# Designing a minibinder for an SCP2 domain-containing protein

The binder covers a mostly helical surface of its target, an SCP2 domain-containing protein. Several methionines and a phenylalanine give this surface an oily character, and an arginine and a lysine add positive charge.

Target sequence: MNAKEKLRALVEKMNREPAHIAEEKDRVFQFDLKESGSIQVQFKDGKAYMIEEATEEPNVTLKMNDESFIKMLNDDLNTTMAFMSGKLKVDGSMGLAMKLQQLVKEYKEVS

Starting binder, 74 residues: DDDEEELILVTLRTIRRLIRRNRDPEEELGVRMFRFTVNFGGRTYTVVALVVGGTITFRVEDADGNIIVIYREN

Folding the sequences together gives this model.
């Protein structure tokens, strides 16, 4: 699956099993992907929304290439080391970036 | 490299001091981030440090923005 398809699958999974996002604060995550462009995920009222045209004001922007993003969504990216090496650039809270990694990990167990 | 090792030690000392003062406003998941400069050998370096679950990881950039050190405390 490409980056957009992978993200869409995750967002659909989050909404099918919303327990892990139920208490997430309303936030917008922006992903600036080198090959696929900018995509957003909005958490609002315990639901997740994929926004393919970056029209919302982001709380955090994560910048990386598509390969790294796919690895992140597969729980195969060490986010801290990617940040330290420059593979991942963060505009905003690194704590929010780590929260996303936690959510990815939690949804790995959900079919 | 003895100079690199000493830069790491000075940087760790500074990070540990910042941890005691609890300066990072971004406390999501107990993640603390510090950004500061270190003067070493007559040069100024920029440090970005993350403290996650008590583990310190940091990078050091020279004045040109080159990453010259990546360090992870075990």
């Amino acid at each position: 699956m490409n980056a957009k398809e992978k993200l869409r699958a995750l967002v659909e999974k989050m909404n099918r099993e919303p327990a892990h996002i139920a208490e997430e604060k309303d936030r917008v995550f922006q992903f600036d992907l080198k090959e696929s462009g900018s995509i957003q995920v909005q958490f609002k009222d315990g639901k997740a929304y994929m926004i393919e045209e970056a029209t919302e004001e982001p709380n955090v922007t994560l910048k990386m290439n598509d390969e790294s993003f796919i690895k992140m969504l597969n729980d195969d990216l060490n986010t801290t080391m990617a940040f330290m090496s420059g593979k991942l650039k963060v505009d905003g809270s690194m704590g929010l970036a780590m929260k996303l990694q936690q959510l990815v990990k939690e949804y790995k167990e959900v079919s | 490299d003895d100079d690199e090792e000493e830069l790491i030690l000075v940087t760790l000392r500074t990070i540990r001091r910042l941890i005691r003062r609890n300066r990072d406003p971004e406390e999501e998941l107990g993640v603390r981030m510090f950004r500061f400069t270190v003067n070493f050998g007559g040069r100024t370096y920029t440090v970005v440090a993350l403290v996650v679950g008590g583990t310190i990881t940091f990078r050091v950039e020279d004045a040109d923005g080159n990453i010259i050190v990546i360090y992870r405390e075990n």

At the outset, the binder's strands lie against the target's Thr80, Phe83, Met84, Ser85 and Met94, while a binder loop reaches the target's Arg27 and the stretch from Ser93 to Lys99. Each variant is compared with the parent sequence, the best design up to that point. All structures and outcomes here are computed predictions, and none comes from an experiment.

## Pro25Phe

How should the Pro25Phe variant be ranked against the starting binder? Far above it in predicted binding.

Neither side chain at this loop position makes steady contact with the target. Nearby, the target's Gly95 trades the binder's Glu28 for Leu29, which hardly explains so large a gain. Removing proline's rigid ring may let the loop settle differently. Pro25Phe is carried forward.

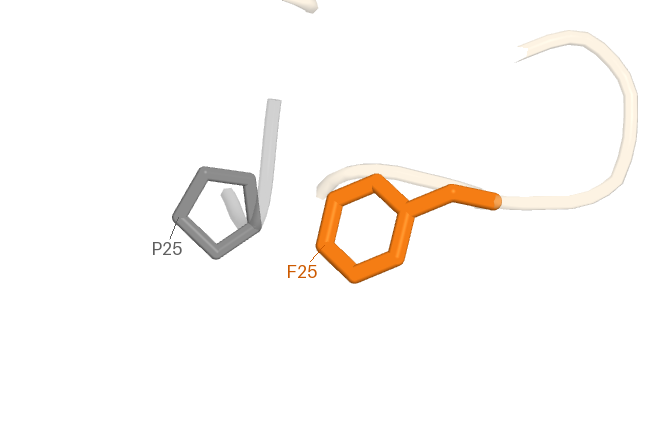
Pro25Phe, with the old binder laid onto the new pose, the old side chain in gray and the new in orange; target residues, blue in other close-ups, are too distant to appear. Each close-up shows one of several predicted models, with close polar atoms joined by dashes; the text counts only contacts that most of the models share.

## Leu50Tyr and Phe58Ile

Would Leu50Tyr with Phe58Ile be a gain or a loss for binding? A large predicted loss.

In the parent sequence, Leu50 rests against the target's Phe83, Met84 and Met94, while Phe58 only grazes Met84. The variant cannot be placed reliably on the target. Tyrosine may be too bulky and polar for this oily spot, though either replacement could be responsible. Neither is kept.

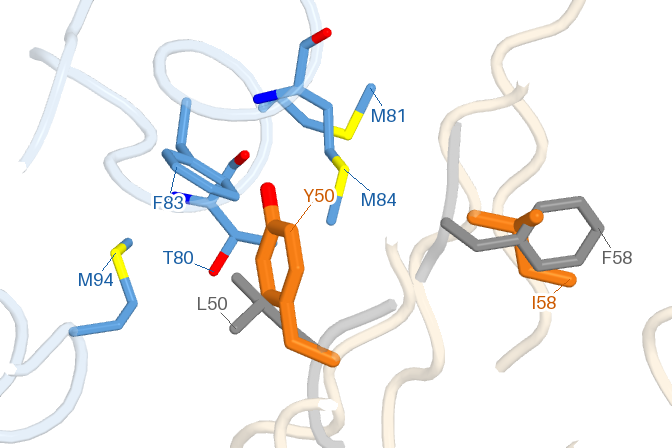
Leu50Tyr and Phe58Ile laid onto the parent's pose, near target Phe83, Met84 and Met94.

## Leu50Gly and Arg59Pro

How do Leu50Gly and Arg59Pro change affinity? They are predicted to lower it sharply.

Before the change, the binder's Arg59 lies against the target's Met84 and hydrogen-bonds to the backbone of Phe83. Afterward, no convincing complex emerges. Proline cannot supply that bond, glycine removes Leu50's nonpolar side chain, and both tend to destabilize strands, so the fold may also suffer. The parent sequence stands.

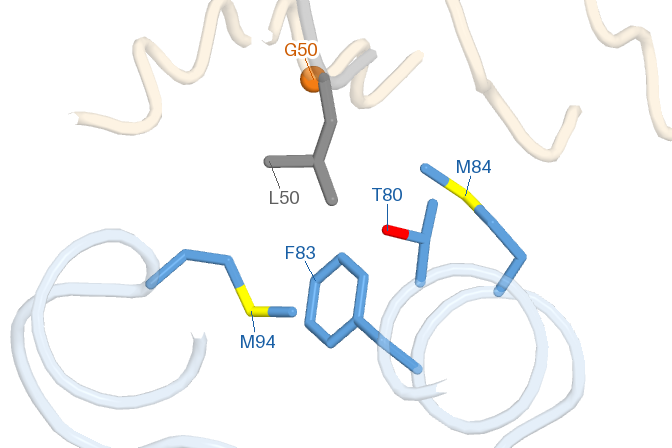
Leu50Gly laid onto the parent's pose, near target Thr80, Phe83, Met84 and Met94.

## Leu29Met and Val52His

Is binding preserved with Leu29Met and Val52His? Preserved and improved, according to the prediction.

The binder's Leu29 touches the target's Gly95, Leu96 and Lys99, whereas Met29 reaches Met98, Lys99 and Gln102. His52 settles against target Met98, which valine only brushes. The longer side chains plausibly cover this helix better, although their contributions cannot be separated.

Elsewhere, binder Glu27 gains a hydrogen bond to target Ser93, and binder Glu28 and Met33 meet target Gly95 and Met94, respectively. Leu50 loses the target's Phe83 and Met84. Both replacements join the parent sequence.

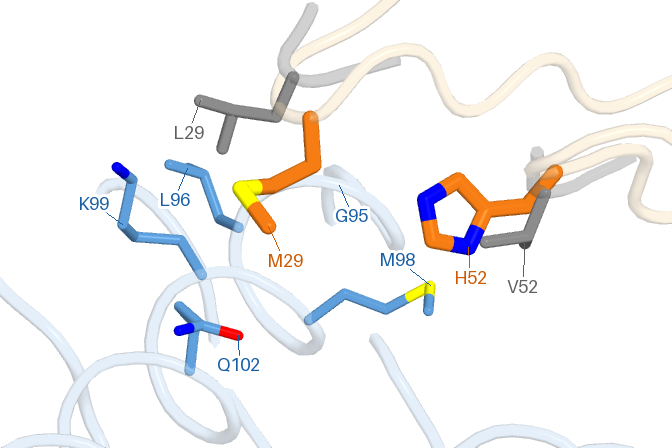
Leu29Met and Val52His beside target Gly95, Leu96, Met98, Lys99 and Gln102.

## Glu27Asp and Leu50Val

Briefly, what do Glu27Asp and Leu50Val do to binding? They have little predicted effect.

The binder's Asp27 keeps the hydrogen bond to target Ser93 and adds one to the backbone of Gly95. Val50 touches the target's Thr80, Phe83 and Met84, where leucine touches Thr80 and Met94. Meanwhile, binder Glu28 loses target Gly95 and Leu96, and Met29 loses target Met98. Both replacements conserve side-chain chemistry, and the gains and losses may cancel. The parent sequence is unchanged.

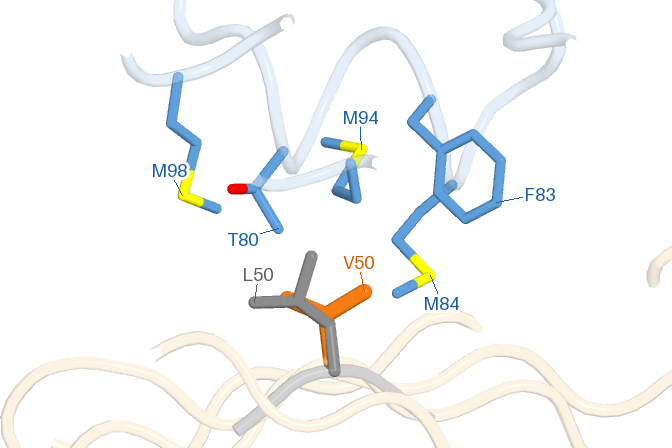
Leu50Val among target Thr80, Phe83, Met84, Met94 and Met98.

## Glu27Phe and Phe58Tyr

For binding, is the Glu27Phe and Phe58Tyr variant an upgrade or a downgrade? A steep predicted downgrade.

The binder's Phe27 gives up the hydrogen bond to target Ser93 and finds no steady partner. Tyr58, like phenylalanine, only skims target Met84. Binder Met29 loses target Met98, while Arg59 gains a hydrogen bond to the backbone of target Met84. These modest shifts leave the size of the drop unexplained. Both replacements are discarded.

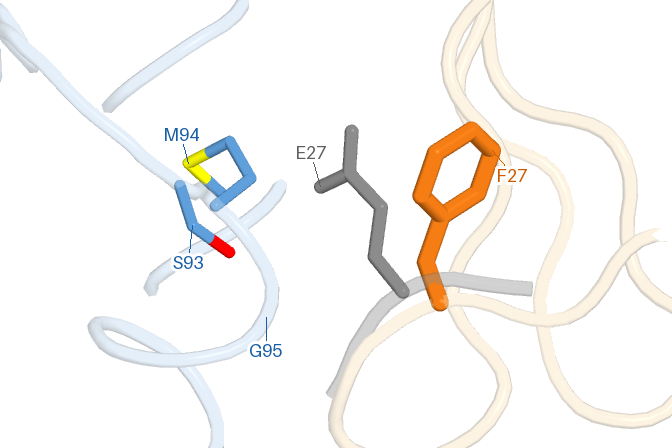
Glu27Phe near target Ser93, Met94 and Gly95.

## Arg23Pro and Arg72Glu

Where does the Arg23Pro and Arg72Glu variant rank against the parent sequence? Above it in predicted binding.

Binder position 23 has no steady target contact either way, and position 72 swaps a glancing touch on target Asn78 for one on Met81. The benefit may be indirect: binder Arg59 adds a hydrogen bond to the backbone of target Met84, and Ile70 picks up target Met81. The binder's Glu27 loses its bond to target Ser93, suggesting that this bond is dispensable. Both replacements are carried forward.

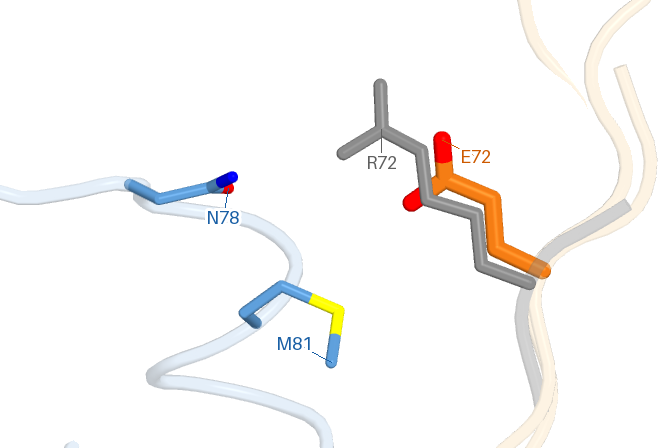
Arg72Glu beside target Asn78 and Met81.

## Glu26His and Met29Phe

Would Glu26His with Met29Phe be a gain or a loss for binding? Neither one, as modelled.

Binder position 26 lacks a steady target partner before and after. Phe29 retains methionine's contacts with the target's Met98, Lys99 and Gln102 and adds Gly95. Binder Leu50 gains target Met98, while Glu28 loses target Lys99. An aromatic ring seems to fit at position 29 without a clear advantage, and the parent sequence stays.

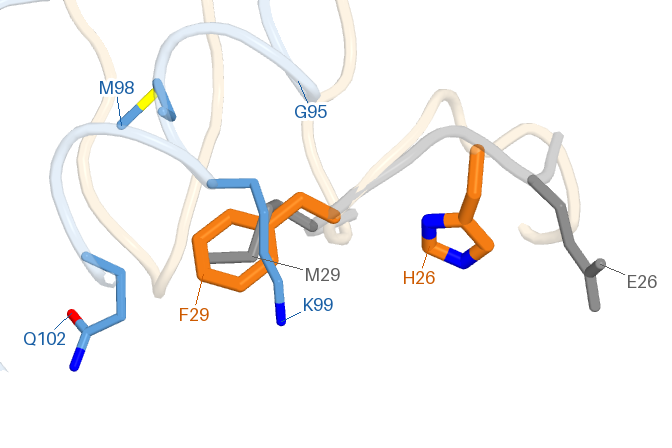
Met29Phe and Glu26His with target Gly95, Met98, Lys99 and Gln102.

## Met29Phe and Val31Ile

How do Met29Phe and Val31Ile change affinity? They are expected to lower it.

This time Phe29 leaves the target's Met98, Lys99 and Gln102 for Gly95 and Leu96. Ile31 keeps target Met98 but loses Gly95, and binder Glu28 stops packing against target Gly95, Leu96 and Lys99. Since Phe29 is tolerated alongside His26, isoleucine's extra bulk may be displacing the loop, perhaps in combination with the ring. Neither is kept.

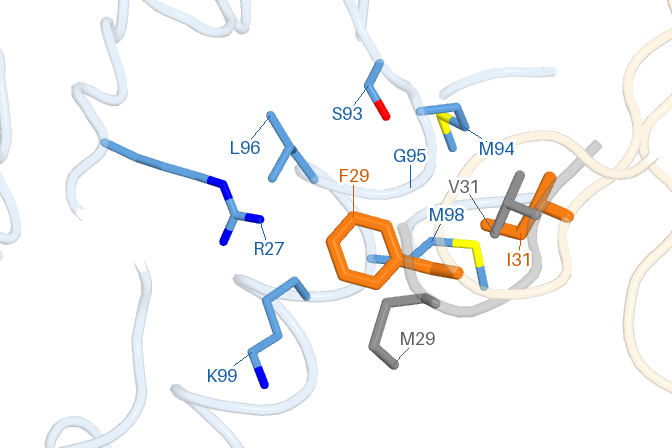
Met29Phe and Val31Ile near target Gly95, Leu96, Met98 and Lys99.

## Leu50Phe and Arg59Leu

Is binding preserved with Leu50Phe and Arg59Leu? No, it is predicted to fall greatly.

The parent's Leu50 touches target Thr80 and Met94, and its Arg59 bonds to the target backbone at Phe83 and Met84. The variant has no dependable bound arrangement. Leucine's side chain cannot donate those hydrogen bonds, and a rigid ring may crowd position 50. The pair is dropped.

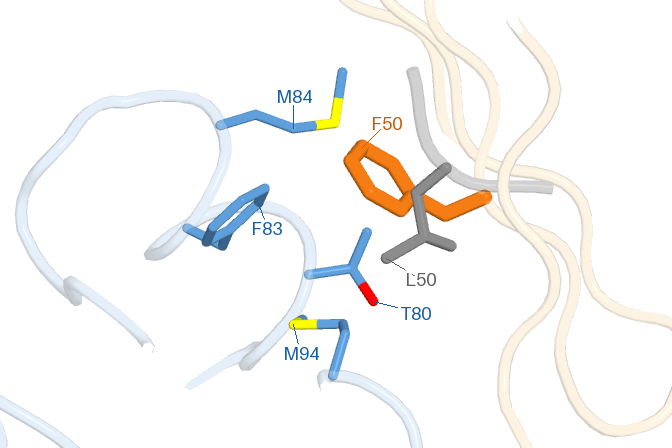
Leu50Phe beside target Thr80, Phe83, Met84 and Met94.

## Val31Ala and Arg59Tyr

In short, what do Val31Ala and Arg59Tyr mean for binding? They impair it severely in the prediction.

The parent's Val31 sits against target Gly95 and Met98, but the variant's placement is too uncertain to assign contacts. Alanine may underfill that space, while tyrosine probably cannot reproduce arginine's flexible reach to the target backbone. Neither replacement is retained.

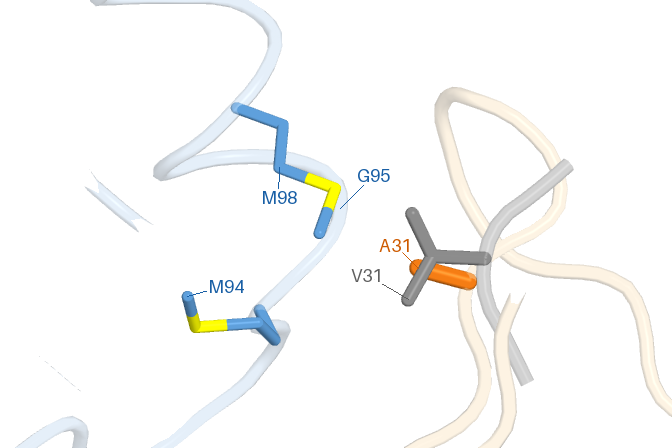
Val31Ala near target Met94, Gly95 and Met98.

## Glu28Ala and Val48Asn

Is the Glu28Ala and Val48Asn variant an upgrade or a downgrade? A major downgrade in computed binding.

The parent's Glu28 forms a salt bridge with the target's Arg27 and lies along Gly95, Leu96 and Lys99, while its Val48 covers target Phe83. The variant finds no reliable position on the target. Alanine removes the charge and asparagine puts a polar amide at a nonpolar contact, so either could be costly. The parent sequence stands.

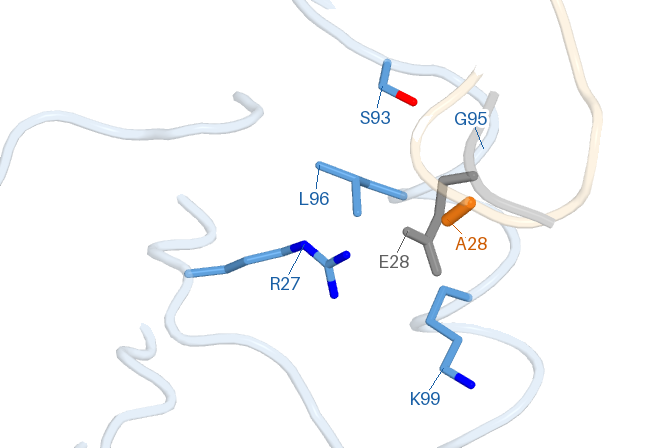
Glu28Ala with target Arg27, Ser93, Gly95, Leu96 and Lys99.

## Asp2Arg and Met29Glu

How should the Asp2Arg and Met29Glu variant be ranked? About level with the parent sequence in predicted binding.

Position 2, in the binder's helix, has no steady target contact in either form. Glu29 keeps the target's Lys99 and trades Met98 and Gln102 for Gly95 and a salt bridge with target Arg27. Binder Glu28 loses target Gly95 and Lys99. The new charge pair may offset the lost packing. Neither replacement is adopted.

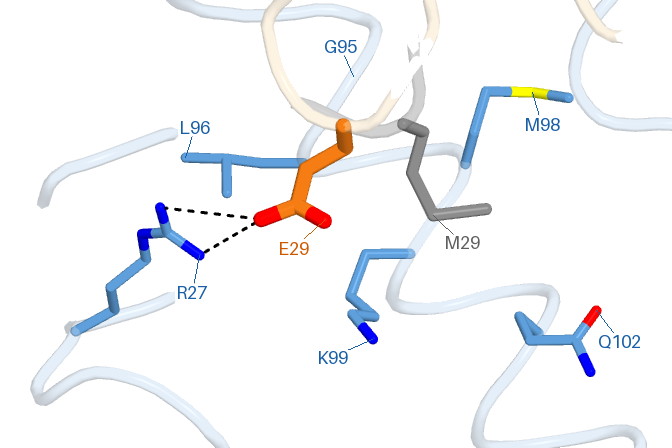
Met29Glu with target Arg27, Gly95, Met98, Lys99 and Gln102.

## Thr57Asn and Glu72Pro

Would Thr57Asn with Glu72Pro be a gain or a loss? A heavy loss in predicted binding.

Asn57 keeps threonine's contacts with target Thr80 and Met84, while Pro72 loses a faint touch on target Met81. Farther away, binder Met33 and His52 lose target Met94 and Met98, respectively, and Leu50 shifts from target Thr80 to Phe83 and Met84. Proline may distort its strand and reseat the sheet, though asparagine could contribute. Both are set aside.

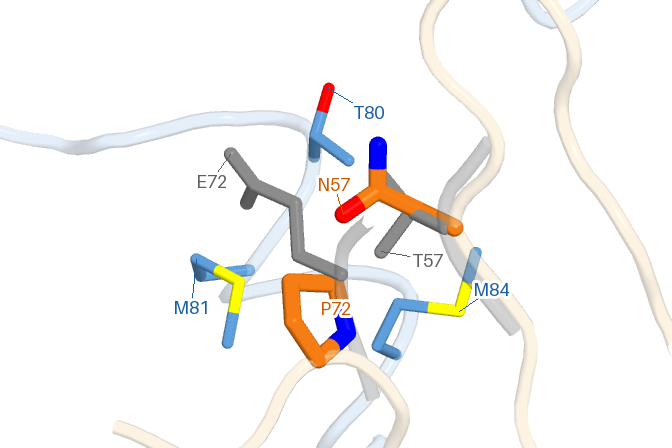
Thr57Asn and Glu72Pro near target Thr80, Met81 and Met84.

## Leu50Glu and Glu72Gln

How do Leu50Glu and Glu72Gln change affinity? The prediction puts it far lower.

No trustworthy complex results. The parent's Glu72 scarcely reaches target Met81, whereas its Leu50 lies against target Thr80 and Met94. Burying a charge on that largely oily surface seems the likelier problem, although the pair does not isolate it. The parent sequence is retained.

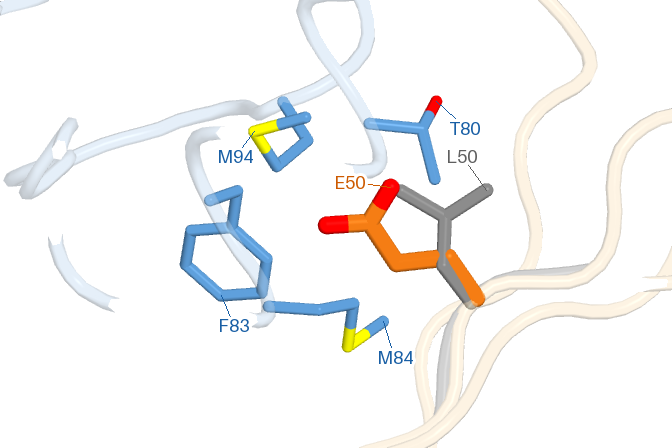
Leu50Glu laid onto the parent's pose, near target Thr80, Phe83, Met84 and Met94.

## Ile70Arg

Is binding preserved in the Ile70Arg variant? No, modelled binding is greatly reduced.

The binder's Ile70 nestles against the target's Met81, Met84 and Ser85, and with arginine there the binder cannot be placed with confidence. Here the loss belongs to a single replacement. A long, charged side chain is presumably a poor partner for two methionines. Ile70 stays.

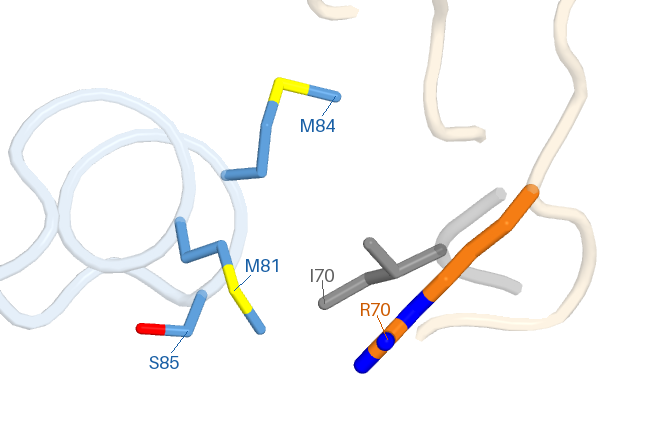
Ile70Arg beside target Met81, Met84 and Ser85.

## Leu50Gln and Ile70Val

Briefly, how does binding fare with Leu50Gln and Ile70Val? It is predicted to be much weaker.

Gln50 keeps contact with target Thr80 and adds a hydrogen bond to it, but loses Met94. Val70 retains target Met81 and Met84 but loses Ser85, and binder Arg59 loses its bond to the backbone of target Met84. The new polar bond apparently fails to repay these losses. Neither replacement is kept.

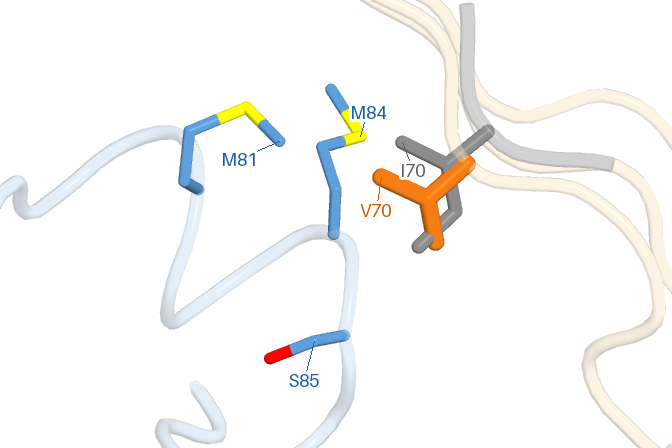
Ile70Val beside target Met81, Met84 and Ser85.

## Met33Phe and Glu72Asp

For binding, is the Met33Phe and Glu72Asp variant an upgrade or a downgrade? A predicted downgrade.

The binder's Met33 spans target Phe83 and Met94, whereas Phe33 touches only Phe83. Asp72 makes firmer contact with target Met81 than glutamate does, but binder Leu50 loses target Thr80. Flexible methionine may follow this surface better than a ring, though aspartate's share is unknown. The parent sequence stands.

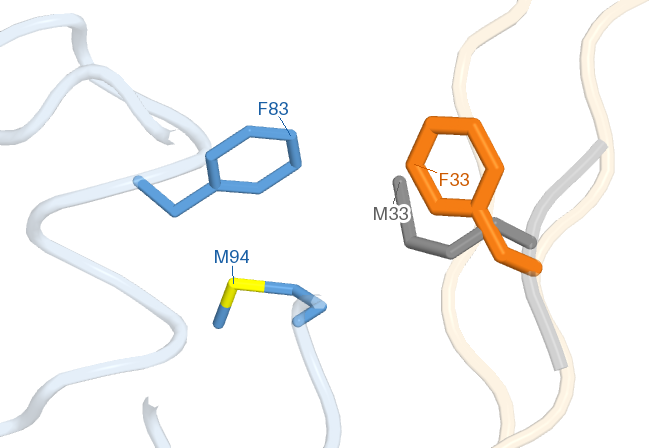
Met33Phe beside target Phe83 and Met94.

## What this target wants from a binder

The best design carries Arg23Pro, Pro25Phe, Leu29Met, Val52His and Arg72Glu. It ranks far above the start in predicted binding, and its interface is modelled with confidence.

Final sequence: DDDEEELILVTLRTIRRLIRRNPDFEEEMGVRMFRFTVNFGGRTYTVVALVHGGTITFRVEDADGNIIVIYEEN

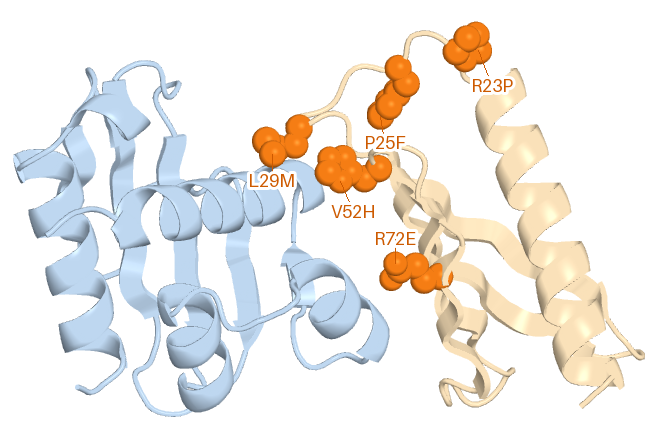
The final complex, with the target in pale blue, the binder in pale orange and side chains that differ from the start as orange spheres.

The predictions favor a largely nonpolar sheet face, with the binder's Met33, Val48, Leu50, Thr57 and Ile70 covering the target's Thr80, Met81, Phe83, Met84, Ser85 and Met94. Binder position 50 appears to suit a branched aliphatic side chain, leucine or valine, and position 59 an arginine that reaches the target backbone.

Around the target's Gly95 to Gln102 helix, they favor a binder with compact Val31, His52 against target Met98, and acidic Glu28 paired with target Arg27. Binder position 29 is more permissive: methionine is retained, but phenylalanine and glutamate each appear in a variant of similar rank. Positions without steady contact matter too, as Pro25Phe shows.

The predictions argue most directly against arginine at binder position 70. On the less certain evidence of paired replacements, they also disfavor aromatic, polar or missing side chains at position 50, replacing Arg59 or Phe58, resizing Val31, giving up Glu28 together with Val48, and placing proline in a strand.